Antibody Variants Against a FeoA-like Domain

The target was a FeoA-like domain-containing protein from a Planctomycetota bacterium, from a family associated with ferrous iron transport. The site spanned strands and adjoining loops, mixing charged side chains with nonpolar ones.

Target sequence: MSPSEPSLATLALNHRGIVREVVGNGAAADRLRELGLTRGTSVELLRQAPFGGPMIFSLRGYQLCLRPTEAAKVLVGLSTSPQ

Starting antibody Fv: VH: EVQLQESGPSLVKPSQTLSLTCSVTGDSVTRGQYSWIRKFPGNKLEYMGYINSDGSTYYHPSLKSRISITRDTSKNQHYLQLSSVTTEDTATYYCANNSLGYWGEGTLVTVSA VL: DIVLTQSPATLSVTPGDSVSLSCRASQSISTFLHWYQQKSHESPRLLIKYARRSVSGIPSRFSGSGSGTDFTLSINSVETEDFGMYFCQQDYYLPETFGGGTKLEIK

Backbone model:
């Protein structure tokens, strides 16, 4: 796999990303969207377990635990542009 | 299938507020991000801002003092208000659902004395 | 703001030609570059998302490439319905921005 797209899985600890798209059209992707991972949502990485363990994110006033493979489906951009 | 339709006045006088409605069918305005984009004479496109599924908004910094994007979930509509317009605001205004790449047909608004 | 510079401004071709349209970003936007087509009196139509991902319902003659700052939209064997304006757009940084467009016209 050649990961060329920033996602929640690539987010640095204590950094925020802005959701752009959940990749895929299946039930797993639909569940991610239902959890509030919709375009424009600000998400912060709070914790990352070592060795590919679970990631804990903050969004919309609650915490969400995702495996890195799930987080990789959620493409993110940034809220500020360099000048 | 998601469909979007802009409506509102085609002529607005300088210093007035431009008000447009985007009517959405085939999806709920609470299930995605909806945005306003305008196309100036000469084919220049400007992304004006958006309203997210949770109701939060983002506005282009150059418009922040004059723009408001709101919604009415019971009517499945979202709205653009742009205050203190000048002739430089003459453009075709589009609403769009960015997540799905759907755009409305656009509505030409002319700002003229 | 991220400036997207499209070149050439106008591209005159005969149906059947293959063409490439360029979009260059003022700073890296990763792969968050999308291509739209807008024909006369129509709204924009998404052709390619995330630099190279296909969009359902778009003919396979449209393809995209690039990452970082340099992006290309390719149209293999242009058809008469392809003439019109082509815009690139980025959503890696806010505000989202558009390029100035390339007009594809019949020679």
């Amino acid at each position: 796999m050649s990961p060329s797209e920033p996602s929640l899985a690539t987010l640095a600890l204590n950094h925020r990303g802005i959701v752009r798209e959940v990749v895929g059209n299946g039930a797993a992707a639909d569940r991610l969207r239902e959890l509030g991972l919709t375009r424009g949502t600000s998400v912060e990485l709070l914790r990352q377990a070592p060795f590919g363990g679970p990631m804990i994110f903050s969004l919309r006033g609650y915490q969400l635990c995702l495996r890195p493979t799930e987080a990789a489906k959620v493409l993110v951009g940034l809220s500020t542009s360099p000048q | 299938e998601v469909q979007l339709q802009e409506s509102g006045p085609s002529l607005v006088k300088p210093s007035q507020t431009l008000s447009l409605t985007c009517s959405v069918t085939g999806d709920s305005v609470t299930r995605g991000q909806y945005s306003w984009i305008r196309k100036f004479p000469g084919n220049k496109l400007e992304y004006m801002g958006y309203i997210n599924s949770d109701g939060s908004t983002y506005y282009h910094p150059s418009l922040k003092s004059r723009i408001s994007i709101t919604r009415d979930t019971s009517k499945n509509q979202h709205y653009l208000q742009l205050s203190s317009v000048t002739t430089e605001d003459t453009a075709t205004y589009y609403c769009a659902n960015n997540s799905l790449g759907y755009w409305g047909e656009g509505t030409l608004v002319t700002v003229s004395a | 703001d991220i400036v997207l510079t499209q070149s050439p401004a106008t591209l005159s071709v005969t149906p059947g030609d293959s063409v490439s349209l360029s979009c260059r970003a003022s700073q890296s936007i990763s792969t968050f570059l999308h291509w739209y087509q807008q024909k006369s009196h129509e709204s924009p139509r998404l052709l390619i998302k995330y630099a190279r991902r296909s969009v359902s319902g778009i003919p396979s003659r449209f393809s995209g490439s690039g990452s970082g700052t340099d992006f290309t939209l390719s149209i293999n064997s242009v058809e008469t319905e392809d003439f019109g304006m082509y815009f690139c757009q980025q959503d890696y940084y806010l505000p989202e921005t558009f390029g100035g467009g390339t007009k594809l016209e019949i020679k």

All structures and outcomes here came from computational prediction rather than measurement, so real binding may differ. Numbering is sequential along each chain, not by an antibody scheme.

At the start, the heavy chain faced target T38, R39, G40 and R60. The light chain also reached target R39 and covered the surface around E5, P6, R20, E21 and L75 to T80.

1. Changing Q to E at heavy-chain position 33 was predicted to diminish binding greatly. A hydrogen bond to target R39 became a salt bridge, but heavy-chain S53 lost its bond to target T38, and heavy-chain R31 approached the like-charged target R33. These shifts may have outweighed the new charge pairing.

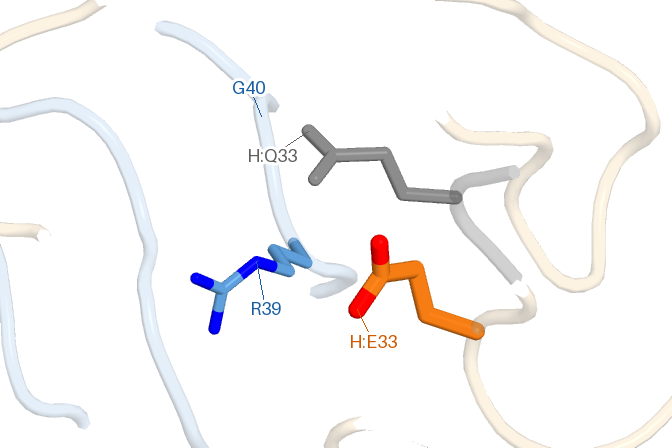
Q to E at heavy-chain position 33 near target R39 and G40, with the old side chain gray, the new one orange and target residues blue. The close-ups each come from a single predicted structure, whose polar contacts are dashed; the description keeps to bonds found in a majority of the models.

2. With S to L at light-chain position 30 and L to K at light-chain position 94, predicted binding was much weaker. Position 30 still touched target P6. The lysine lay against target S79, which the leucine had only grazed, and light-chain E96 lost its salt bridge to target R39. Added positive charge may have disturbed this arginine-rich region, though neither change was tested alone.

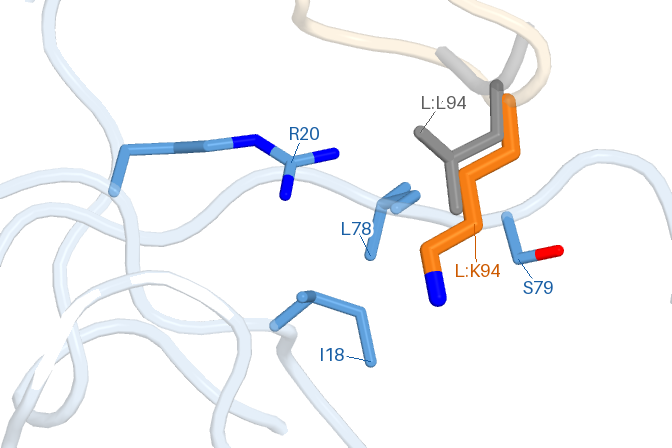
L to K at light-chain position 94, with target I18, R20, L78 and S79.

3. Y to F at light-chain position 50 was expected to enhance affinity, and it was carried forward. Removing the hydroxyl cost a hydrogen bond to target E21, but the ring still rested on E21 and L75. Light-chain K49 gained packing against target E21, and light-chain T31 a hydrogen bond to target E5, perhaps more than repaying the loss.

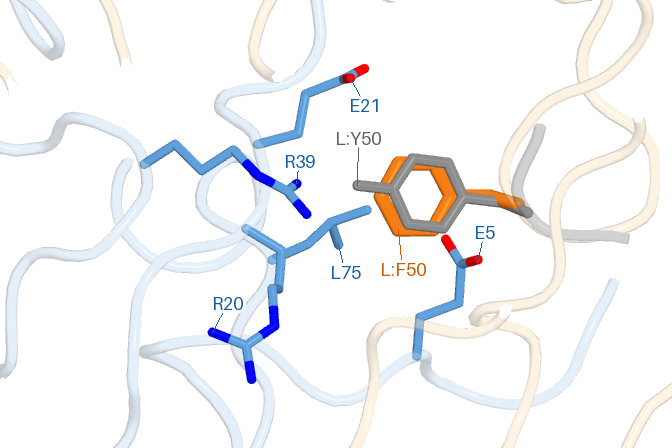
Y to F at light-chain position 50, with target E5, E21 and L75.

4. Q to N at heavy-chain position 33 reduced predicted binding relative to the best design so far. The shorter amide bonded to the backbone of target R39 instead of its side chain, and heavy-chain N98 stopped touching that arginine. Despite new contacts nearby, glutamine's reach seemed to fit better.

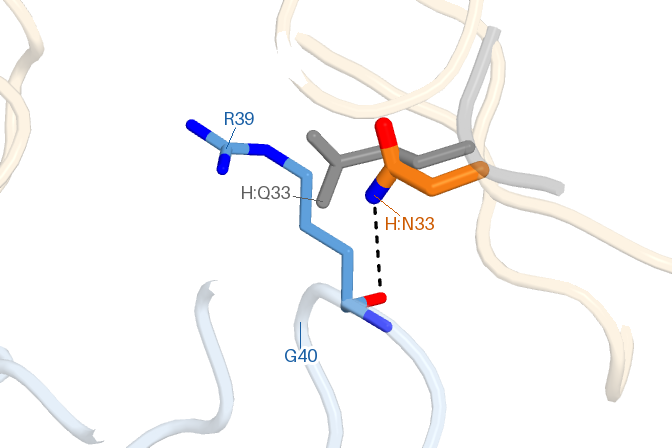
Q to N at heavy-chain position 33, with target R39 and G40.

5. Predicted binding was far weaker after Y to G at light-chain position 92. The backbone bond with target L78 survived, but the bond to R20 and the packing against P6, G77 and L78 disappeared. Glycine probably left this patch uncovered and loosened the loop.

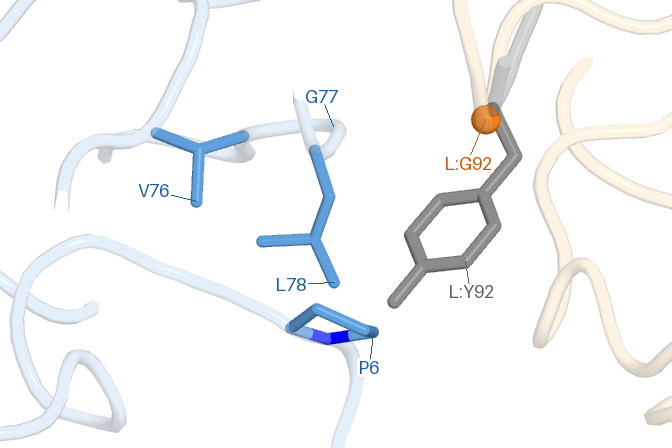
Y to G at light-chain position 92, with target P6, G77 and L78.

6. A variant pairing Y to F at heavy-chain position 50 with D to L at light-chain position 91 was expected to reduce affinity sharply. The phenylalanine made new contact with target R39 and G40. Leucine kept the backbone bond to target R20 but lost aspartate's packing there and its salt bridge to R39. Removing a negative charge beside two arginines was a plausible cause, though not an isolated one.

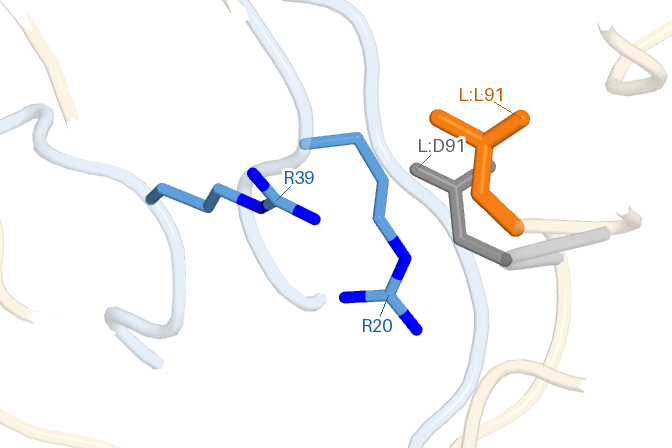
D to L at light-chain position 91, with target R20 and R39.

7. Together, D to E at heavy-chain position 54 and T to N at light-chain position 31 were predicted to boost binding, and both were kept. Aspartate had only rested against target R60, whereas the longer glutamate added a salt bridge. Asparagine preserved threonine's contacts with target E5, and heavy-chain S99 gained a hydrogen bond to target E21. The extra reach may have helped, but the credit belonged to the pair.

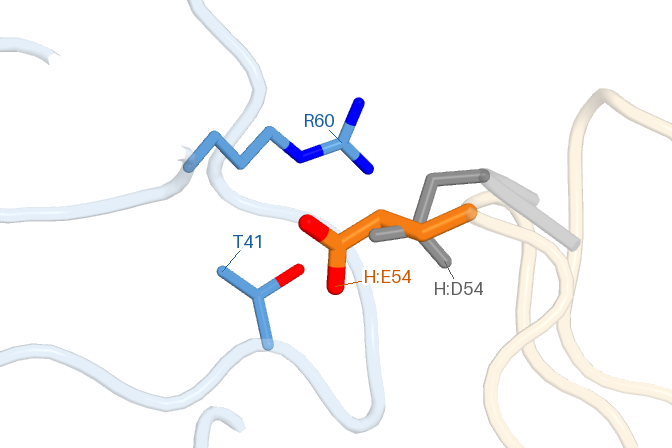
D to E at heavy-chain position 54, with target T41 and R60.

8. R to T at light-chain position 52 with L to T at light-chain position 94 weakened predicted binding. The arginine had merely brushed target S2. In the best design so far, light-chain L94 lay against target R20 and shared a backbone bond with target L78. Threonine traded both for a bond to the backbone of target T80, possibly a poor exchange.

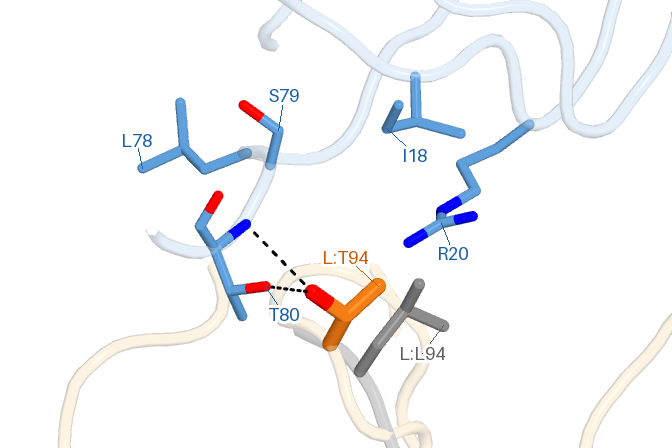
L to T at light-chain position 94, with target R20, L78 and T80.

9. Combining N to Q at heavy-chain position 52 and Q to M at light-chain position 27 greatly reduced predicted binding. The longer amide moved its hydrogen bond from the backbone of target G40 to that of T41, while methionine found a new contact with target P82. These contacts did not explain so large a drop.

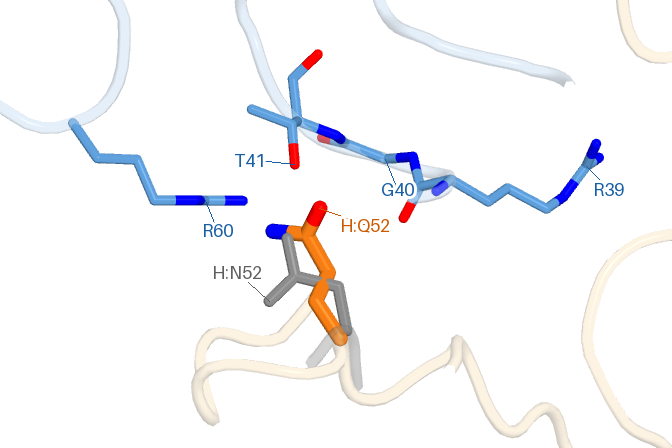
N to Q at heavy-chain position 52, with target G40 and T41.

10. Q to H at heavy-chain position 33 plus F to K at light-chain position 50 was predicted to diminish binding severely. Histidine still touched target R39, although nearby heavy-chain hydrogen bonds were lost. Lysine formed a salt bridge with target E21 but gave up the ring's packing on E21 and L75. Either loss could have contributed.

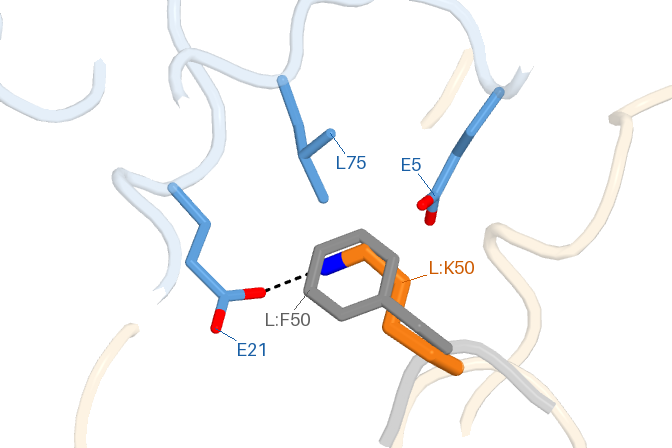
F to K at light-chain position 50, with target E5, E21 and L75.

11. For Q to E at heavy-chain position 33 with Y to L at light-chain position 92, predicted binding was much weaker. Glutamate again paired with target R39, but heavy-chain E54 lost its salt bridge to target R60. Leucine covered target P6 but no longer packed against G77 or L78, suggesting that it could not replace the broad ring.

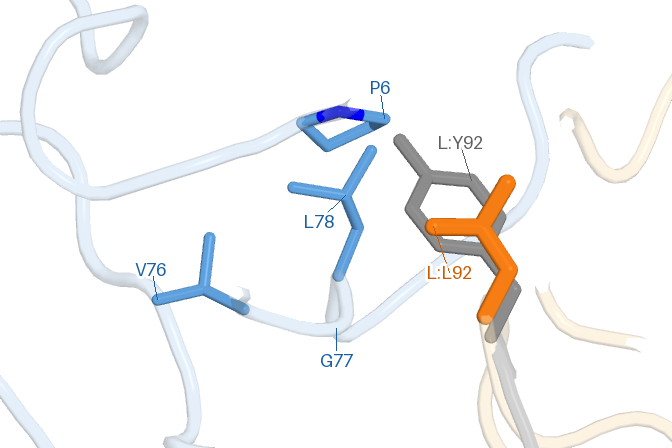
Y to L at light-chain position 92, with target P6, G77 and L78.

12. L to W at light-chain position 94 was expected to reduce affinity. Tryptophan retained the backbone bond with target L78 but leaned on S79 instead of R20, and light-chain Y92 lost its bond to target R20. The bulky ring apparently could not sit where leucine had.

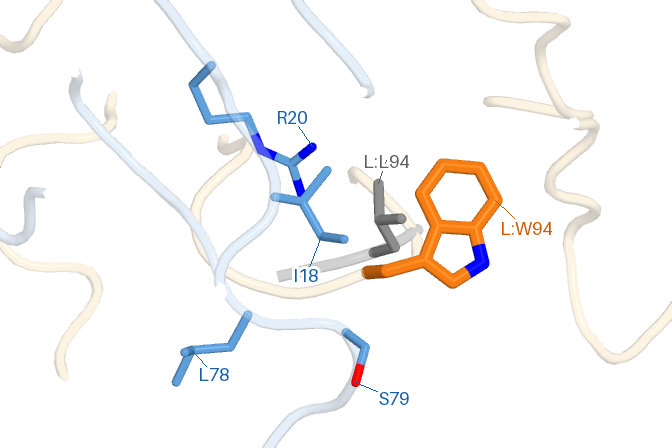
L to W at light-chain position 94, with target R20, L78 and S79.

13. Two light-chain changes, R to I at position 53 and Y to G at position 93, left predicted binding greatly reduced. Isoleucine lost arginine's salt bridge to target E5 and its contact with V23, while glycine lost tyrosine's packing against target L78 and T80. Both losses probably mattered.

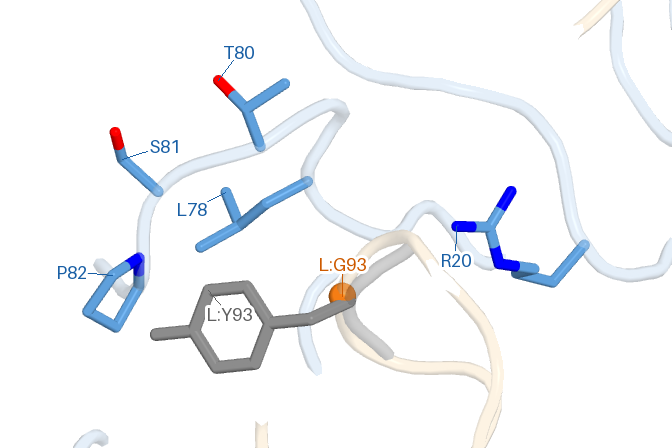
Y to G at light-chain position 93, with target R20, L78 and T80.

14. L to I at light-chain position 94 was predicted to diminish binding. Contact shifted from target R20 to S79, and the backbone bond with target L78 vanished. Because isoleucine matches leucine in size but branches nearer the backbone, shape seemed to matter here.

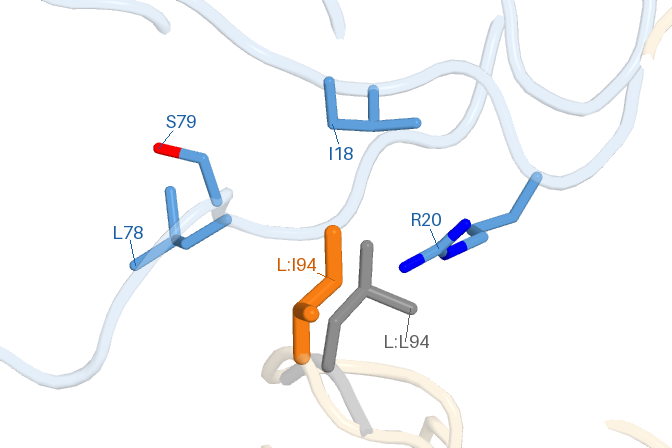
L to I at light-chain position 94, with target R20, L78 and S79.

15. After R to Q at light-chain position 52, predicted binding was essentially unchanged, and the change was not kept. Only a glancing contact with target S2 was lost, consistent with a peripheral position.

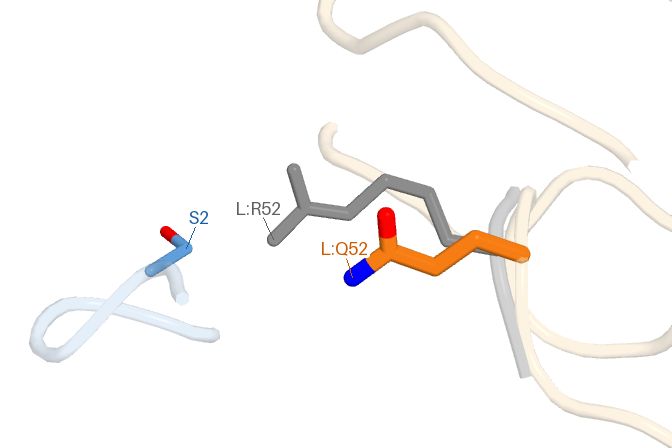
R to Q at light-chain position 52, with target S2.

16. Y to T at light-chain position 93 gave weaker predicted binding. Threonine still reached target T80 but not L78, so it was probably too small to span both as tyrosine had.

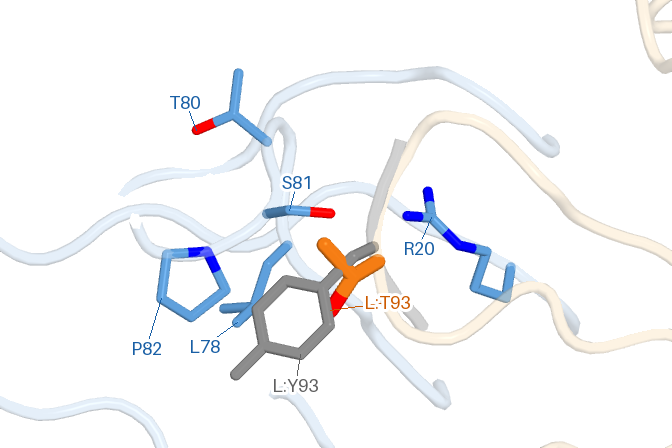
Y to T at light-chain position 93, with target L78 and T80.

17. Y to F at heavy-chain position 50 with R to S at light-chain position 53 was expected to reduce affinity greatly. Phenylalanine settled against target G40, which tyrosine had only skimmed. Serine kept neither arginine's salt bridge to target E5 nor its packing on V23. That loss offered the clearer explanation, but the changes were not separated.

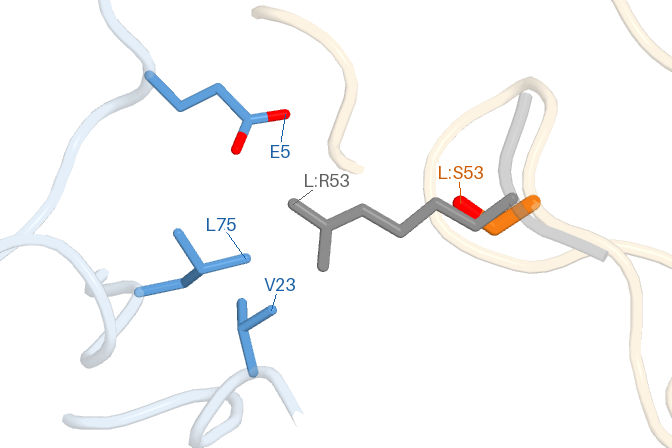
R to S at light-chain position 53, with target E5, V23 and L75.

The best design overall was variant 7, with stronger predicted binding than the start and a confidently modelled interface. It carried heavy-chain E54 and light-chain N31 and F50.

Final sequence: VH: EVQLQESGPSLVKPSQTLSLTCSVTGDSVTRGQYSWIRKFPGNKLEYMGYINSEGSTYYHPSLKSRISITRDTSKNQHYLQLSSVTTEDTATYYCANNSLGYWGEGTLVTVSA VL: DIVLTQSPATLSVTPGDSVSLSCRASQSISNFLHWYQQKSHESPRLLIKFARRSVSGIPSRFSGSGSGTDFTLSINSVETEDFGMYFCQQDYYLPETFGGGTKLEIK

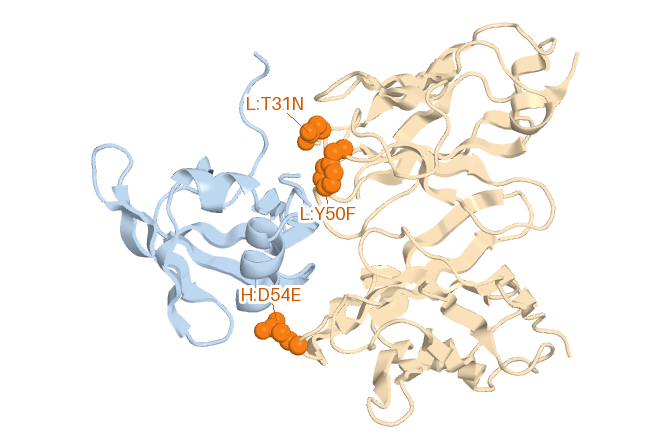
The final complex, with the target pale blue, the binder pale orange and side chains that differ from the start as orange spheres.

The predictions favored aromatic light-chain residues over the target's nonpolar surface: phenylalanine at 50 against L75, and tyrosines at 92 and 93 across P6, G77, L78 and T80. Light-chain F32 also packed in this region but was never varied. Leucine was preferred at light-chain position 94, as was glutamine at heavy-chain position 33.

Around this packing, the favored design matched charges: heavy-chain E54 with target R60, light-chain D91 with target R39, and light-chain R53 with target E5, although the evidence for each came from paired changes. The predictions argued against shrinking the light-chain rings, reshaping the leucine, removing those charges, or adding a salt bridge at the expense of existing packing and hydrogen bonds.